The starting design is a 71-residue minibinder modelled against an ImmA/IrrE family metallo-endopeptidase from Oscillospiraceae.

Target: MIRYPNYRRATNAAYELLIHYASFSLATNVFAIAENFLGNCKLLTYGQASFLYGYTVGNLLEVSEFGFSIVNGDKRIILYNEAMPLGSIRFTIAHEIGHFILKHRDEHDSAVEKEANCFARNLLCPLPVACNLCANSVQSYVSLFNVTPKMATVAFERQEDDRDNISLQNWGLFSEMLEACMECFVDTDEYNSYLDSSILVS

Starting binder: SKPNVVIFPTGPLKPSAYRVLAELLSHLLPLWIQEIIEESDDAEDAEERIEELKEEFEEVIEALEELAEEQ

Co-folded model of the target and the binder:
């Protein structure tokens, strides 16, 4: 039996998070979202977890090359491999946030991973930003959103699907927020500095 | 909705991971209990939350240990 992923729900959950987070950034700051916005969320590198809990990084790598989360009710811990490239780290964290926001409770359901991937794609590569800034190539997605080429390729190729899944309300609200932010940052240097602060981790 | 402990790996889960996860949860549990104690204003409420957390963790730890033994 195959359950089809609810891509519309996953898509709009990402936009609702971006709209309500209220600390707009063109390159989504998944670290700040996890640590400061979600509440009862602890974000640790494999190295930090190794020192705090006495595990080896090798043992943590046996669980996942990228990362994993442990969720109990309203508490969660996200562990990630800091040796991965920043774009991969940001995707891993966004993916785990997706499981929380979408209230996934059954890790054996094949659709939950696809929904979390869809959530992460929309959180990291919001289409209204791409449209407003004329990002019309895979490389422009990499540069604009600070994501891996693999993620940029998926986001670019799924533009029509993502467009169809975004509710008219969320598209409108997010676009209005984006325009207001652009008006507040009339100085291009301030705008570029804001983007750079969202991309500080190596 | 019913609280439970759920683990979400990014990418495929290796069979050797079950034992590591059970050990990780065993060490994490007392740390989260300590956080409840430090954050709580109500000892009776804290005790109830701690018992729920213990039950959820122990259930998942046992399941992981069973999966590890099947290897």
């Amino acid at each position: 039996m195959i359950r089809y992923p609810n891509y519309r729900r996953a898509t709009n959950a990402a936009y609702e998070l971006l709209i309500h987070y209220a600390s707009f950034s063109l390159a989504t700051n998944v670290f700040a979202i996890a640590e400061n916005f979600l509440g009862n969320c602890k974000l640790l590198t494999y190295g930090q977890a190794s020192f705090l809990y006495g595990y080896t990084v090798g043992n943590l790598l046996e669980v996942s090359e990228f990362g994993f989360s442990i969720v109990n009710g309203d508490k969660r811990i996200i562990l990630y491999n800091e040796a991965m490239p920043l774009g991969s780290i940001r995707f891993t964290i966004a993916h785990e946030i997706g499981h929380f926001i979408l209230k996934h409770r059954d890790e054996h359901d094949s659709a939950v991973e696809k929904e979390a991937n869809c959530f992460a794609r929309n959180l990291l590569c919001p289409l209204p930003v791409a449209c407003n800034l004329c990002a019309n190539s895979v490389q422009s997605y990499v540069s604009l959103f600070n994501v891996t080429p693999k993620m940029a390729t998926v986001a670019f190729e799924r533009q029509e699907d993502d467009r169809d899944n975004i509710s008219l309300q969320n598209w409108g609200l997010f676009s209005e927020m984006l325009e207001a932010c652009m008006e507040c940052f009339v100085d291009t240097d301030e705008y570029n500095s804001y983007l750079d602060s969202s991309i500080l981790v190596s | 909705s019913k609280p439970n402990v759920v683990i979400f790996p990014t990418g495929p889960l290796k069979p050797s991971a079950y034992r590591v996860l059970a050990e990780l949860l065993s060490h994490l549990l007392p740390l989260w209990i300590q956080e409840i104690i430090e954050e709580s204003d109500d000892a009776e409420d804290a005790e109830e939350r701690i018992e729920e957390l213990k039950e959820e963790f122990e259930e998942v730890i046992e399941a992981l240990e069973e999966l590890a033994e099947e290897q």

The binder's short strand pairs with the target's strand through backbone hydrogen bonds, V6 to target V71 and F8 to target S69. Its first helix lies alongside, presenting L21, L24, L28 and W32 to a largely hydrophobic surface. Every structure and binding effect here is a computed estimate, and none has been measured.

Each round alters the reference, meaning the best design so far.

## Round 1: N4H and P12W

N4H with P12W has little predicted consequence for complex formation. Loop residue N4 hydrogen-bonds to the target's N72 and R105, which histidine merely brushes. W12 is as peripheral as the proline was, grazing target H108. The reference stays.

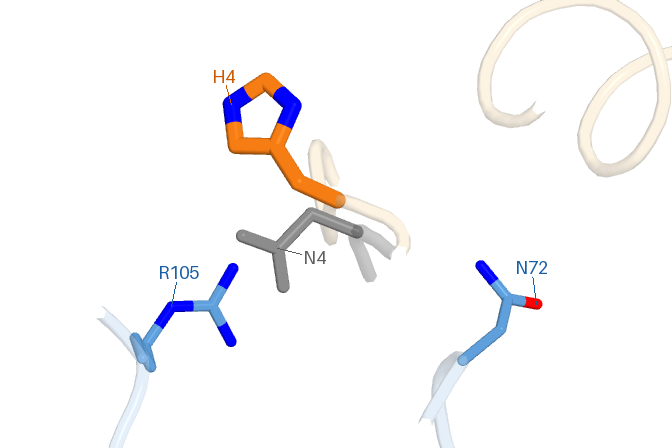
N4H near target N72 and R105, with the old side chain gray, the new one orange and target residues blue. Each close-up shows one of several predicted models, with close polar atoms joined by dashes; the discussion ignores those that don't recur across predictions.

## Round 2: F8P

As for F8P, the binder is predicted to bind worse, and it cannot be placed reliably. F8 nestles against the target's V71, H99, H104 and E107. Proline lacks both the aromatic ring and the backbone NH used in strand pairing, and either loss could matter. F8 stays.

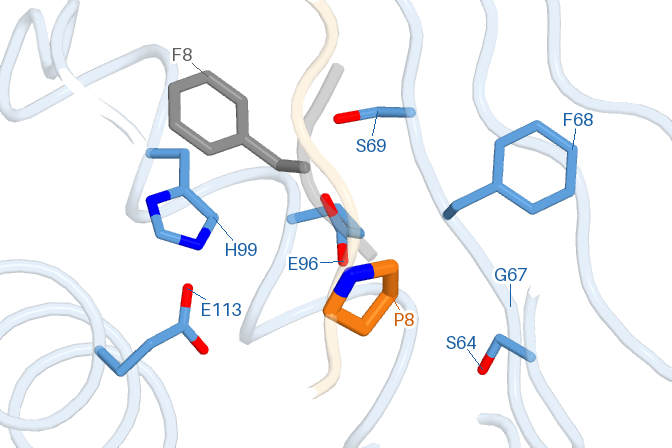
F8P laid onto the earlier design's pose, near target S69, E96 and H99.

## Round 3: T10V and K14E

Together, T10V and K14E stabilize the modelled complex and become the reference. Valine keeps this loop's backbone bonds to target S64 and G67 and its contact with F66. It gives up threonine's hydrogen bond to target E96, though still touching it, and the contacts with T92 and H95. Residue 14 only skims target E62 either way. The contacts don't explain the gain.

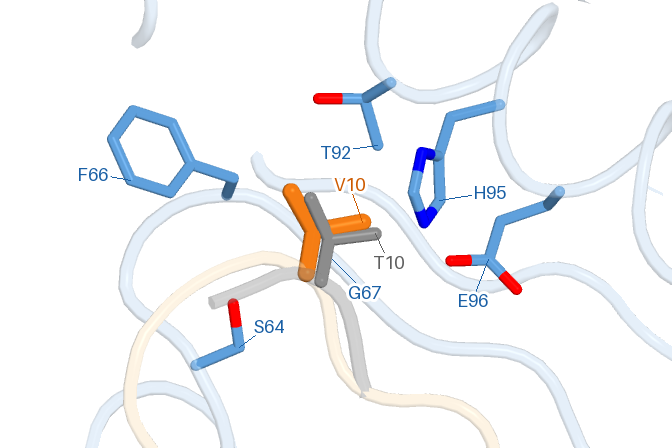
T10V among target S64, F66, G67 and E96.

## Round 4: V6Y

With V6Y, predicted binding improves, and the substitution is kept. Tyrosine preserves the strand pairing with target V71 and, like valine, lies against R105 and E107, probably offering those long side chains a broader surface. The binder's I7 gains a backbone hydrogen bond to target E107 and W32 reaches target I70, while V10 loses touch with E96.

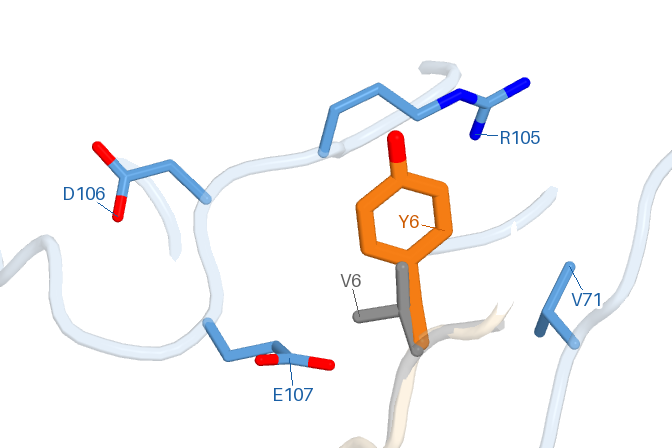
V6Y beside target V71, R105 and E107.

## Round 5: L28I

L28I pushes predicted binding downward and is dropped. Leucine rests against target I70, whereas isoleucine only grazes I70 and I77. The binder's Y6 and I7 also lose their hold on target E107. Branching closer to the backbone seems to fit this helix position poorly.

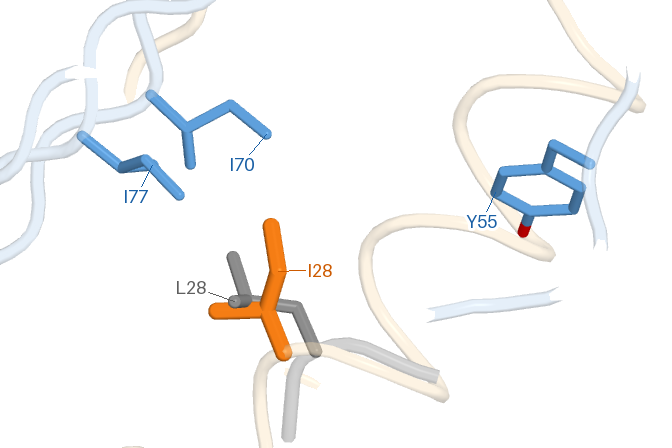
L28I near target Y55, I70 and I77.

## Round 6: E14K and H27R

E14K with H27R brings a predicted gain in complex formation, and both carry forward. Restoring lysine gives loop position 14 a salt bridge to target E62, where glutamate had no lasting contact. Arginine lies against target Y55 as histidine did, and its flat, charged tip can suit an aromatic ring. Either substitution could be responsible.

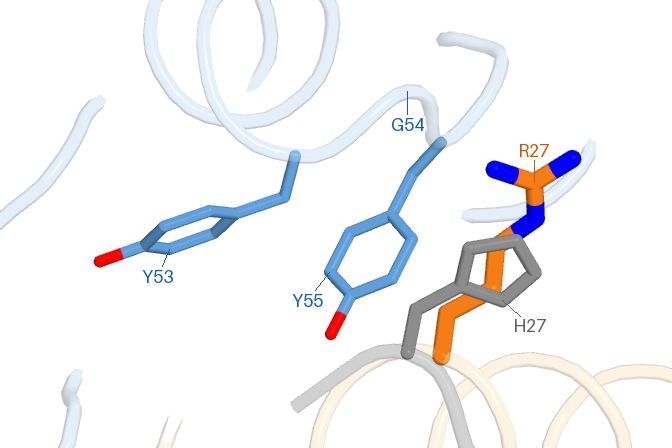
H27R beside target Y53, G54 and Y55.

## Round 7: P3E

After P3E, the binder is expected to bind better, making this the new reference. Proline had no stable contact. Glutamate settles against target N72 and G73 and makes a backbone hydrogen bond to N72, which the binder's R49 now also bonds to. Freeing the backbone from proline's ring may matter more than adding charge.

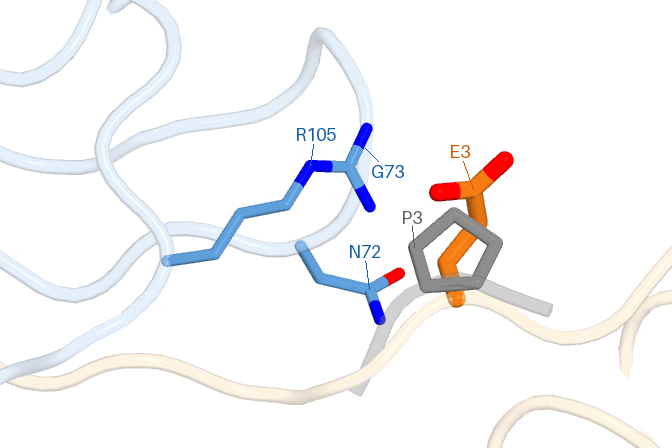
P3E near target N72, G73 and R105.

## Round 8: F8L and E35Y

F8L with E35Y sharply destabilizes the modelled complex, so neither is kept. Leucine retains the strand pairing and touches target H99 and F100, but loses V71, H104 and E107. The binder's Y6 and I7 let go of E107 too. Y35 lies against target K42 and K75 and bonds to the backbone of N40, but cannot replace glutamate's salt bridges to those lysines. Both changes are plausible culprits.

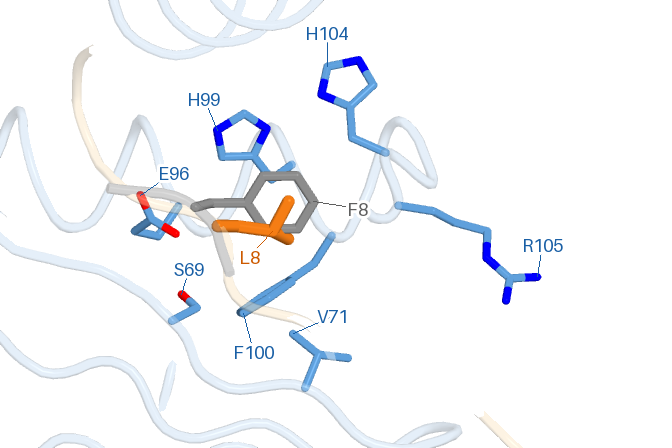
F8L among target V71, H99, F100 and H104.

## Round 9: N4Y and F8L

With N4Y and F8L, predicted binding suffers badly, and the reference stands. Y4 keeps its backbone bond to target N72, though the binder's E3 loses its own. L8 again forfeits target V71, H104 and E107. F8L is never tested alone, but its presence in both large losses suggests that leucine underfills the phenylalanine's site.

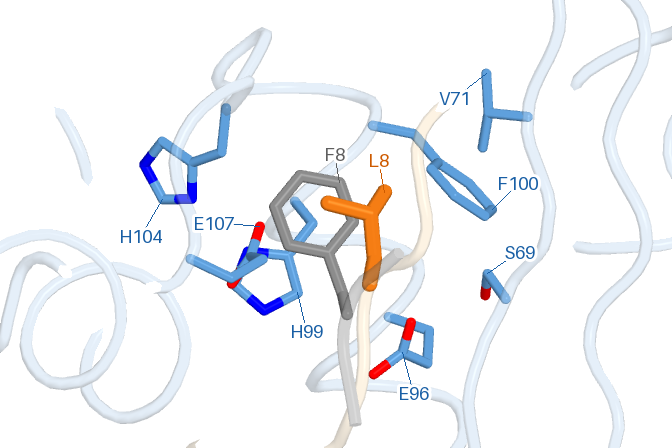
F8L near target V71, H99, H104 and E107.

## Round 10: E23G

E23G leaves predicted binding about where it was and is not adopted. This helix glutamate has no persistent target contact in the reference, and glycine only brushes target Y55, so the interface has little to lose.

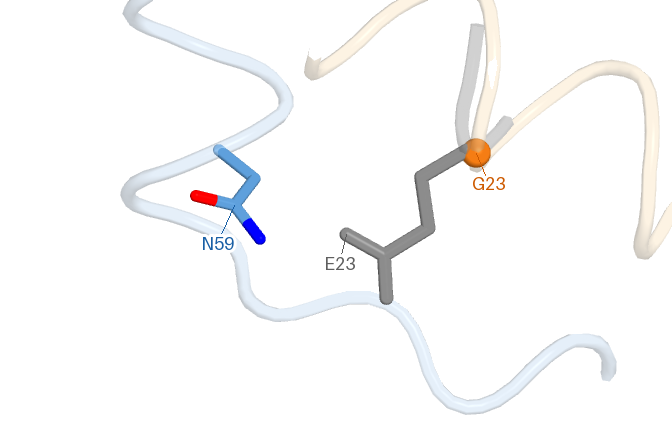
E23G near target N59.

## Round 11: S16T and A17I

S16T with A17I means a large predicted loss in complex formation, and the pair is discarded. Threonine loses serine's hydrogen bond to target E62. Alanine fits against target E62 and V63, while isoleucine keeps only E62. The added bulk may keep this end of the helix from sitting close.

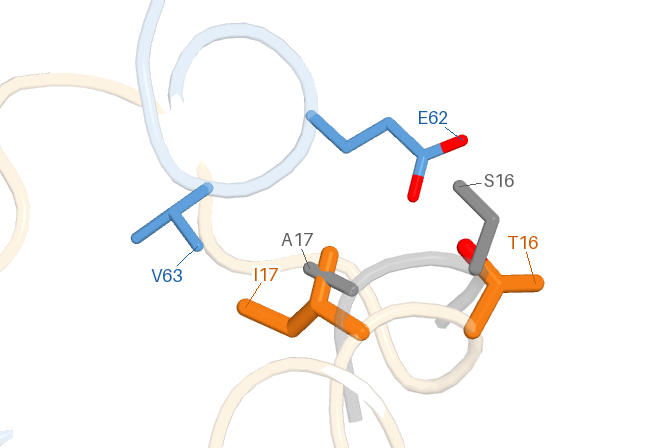
A17I and S16T facing target E62 and V63.

## Round 12: I7K and F8R

As for I7K with F8R, the binder is predicted to bind far worse, with no trustworthy placement. In the reference, which stays, I7's backbone bonds to target E107 and F8 lies among V71, H99 and H104. Putting two flexible, charged side chains on this strand may disrupt that fit, though their effects cannot be separated.

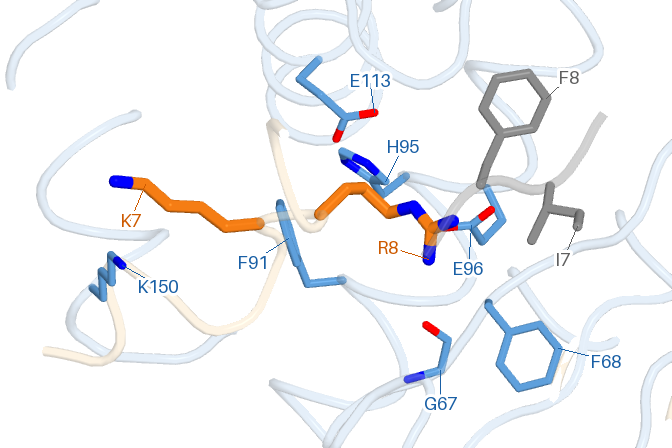
F8R and I7K laid onto the earlier design's pose, near target F68, H95, E96 and E113.

## Round 13: A63K

A63K leaves the modelled complex about as stable as before and is not retained. The position lies on the binder's second helix, where neither alanine nor lysine engages the target.

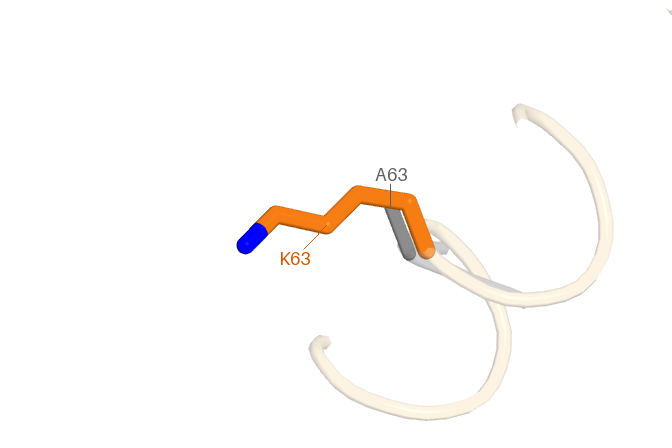
A63K, with no target residue close enough to draw.

## Round 14: A17T

With A17T, predicted binding suffers, so alanine stays. Like isoleucine earlier, threonine touches target E62 but loses V63. The binder's S16 also loses its hydrogen bond to E62, although S16 itself is unchanged. This suggests there is little room for a branched side chain at position 17.

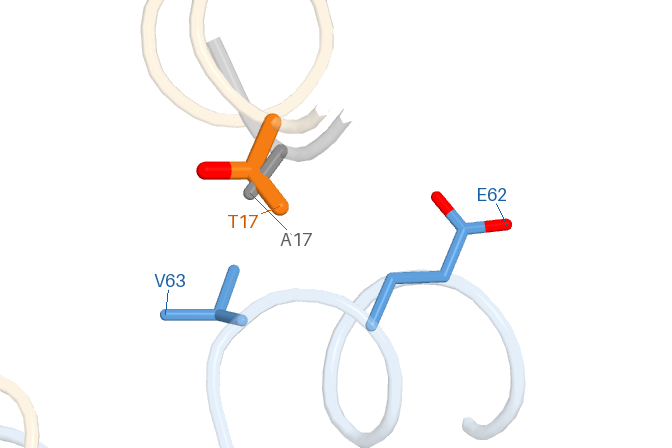
A17T facing target E62 and V63.

## Round 15: L21F and E23N

L21F with E23N pushes predicted binding far downward, and both are dropped. Phenylalanine meets target V63 just as leucine does, and N23 only skims target Y55, so the contacts don't explain the loss. Since position 23 tolerates glycine, crowding by F21 is the likelier cause, but that is not isolated.

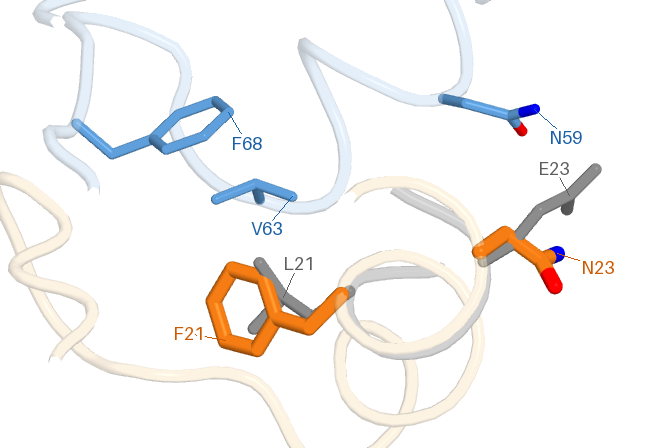
L21F and E23N near target N59, V63 and F68.

## Round 16: V5I and W32M

V5I with W32M carries a large predicted cost to complex formation, and the reference stands. Isoleucine keeps valine's contact with target N72. Tryptophan spreads across the target's N72, K75, R76 and I77, whereas methionine hardly reaches N72. A new salt bridge from binder E39 to target K75 does not compensate. Losing the broad ring is the probable cause, though V5I may contribute.

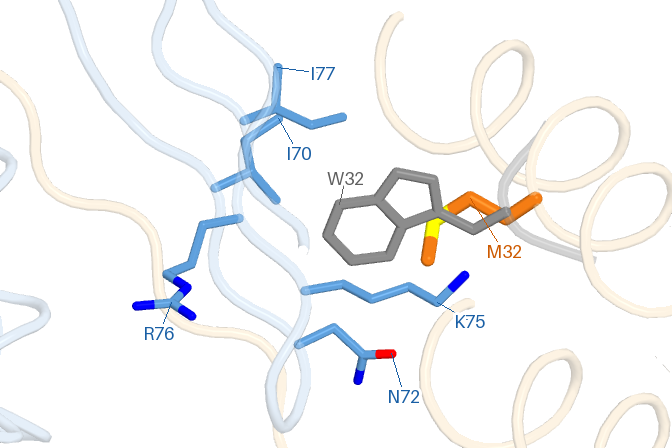
W32M beside target N72, K75, R76 and I77.

## Round 17: V20T

After V20T, the binder is expected to bind about as well as before, and valine stays. Threonine, similar in shape, keeps the contact with target N59 and turns the one with E62 into a hydrogen bond, apparently an even trade.

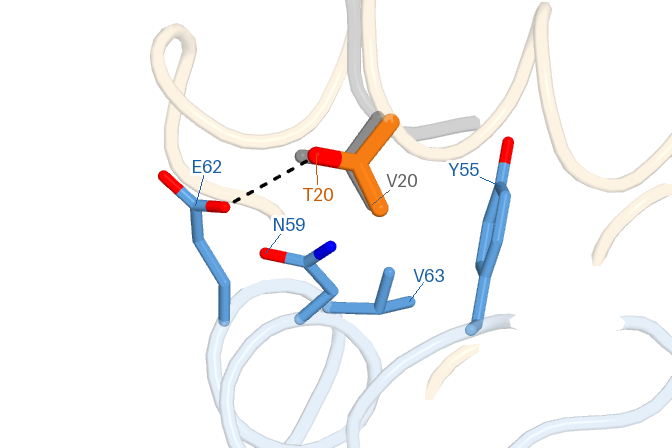
V20T near target N59 and E62.

## What this target wants

The best design is the reference from round 7, carrying P3E, V6Y, T10V and H27R. Its modelled interface is confident, and it is predicted to bind far better than the start.

Final binder: SKENVYIFPVGPLKPSAYRVLAELLSRLLPLWIQEIIEESDDAEDAEERIEELKEEFEEVIEALEELAEEQ

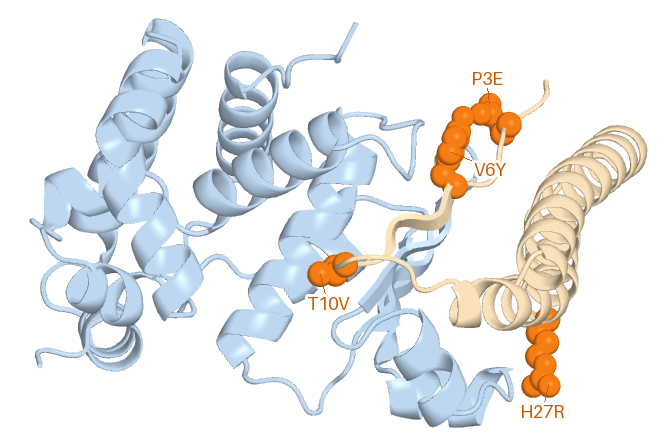
The final complex, with the target pale blue, the binder pale orange and side chains that differ from the start as orange spheres.

The predictions favor a binder strand paired with target S69 and V71, carrying tyrosine at 6 against R105 and E107, and phenylalanine at 8 among V71, H99 and H104. Every variant replacing F8 fares worse. Ahead of the strand, glutamate at 3 is preferred to proline beside target N72.

Along the binder's first helix, they favor small residues at 16 and 17 facing target E62 and V63, leucines at 21 and 28, tryptophan at 32, and glutamate at 35 facing target K42 and K75. V10, K14 and R27 accompany gains, but only in paired substitutions, and K14's salt bridge does not persist in the final model. Binder positions 20, 23 and 63 tolerate the single changes tried.

The changes to avoid, by these predictions, are proline in the strand, branching near the backbone at 17 or 28, and probably any loss of the aromatic rings at 8 and 32.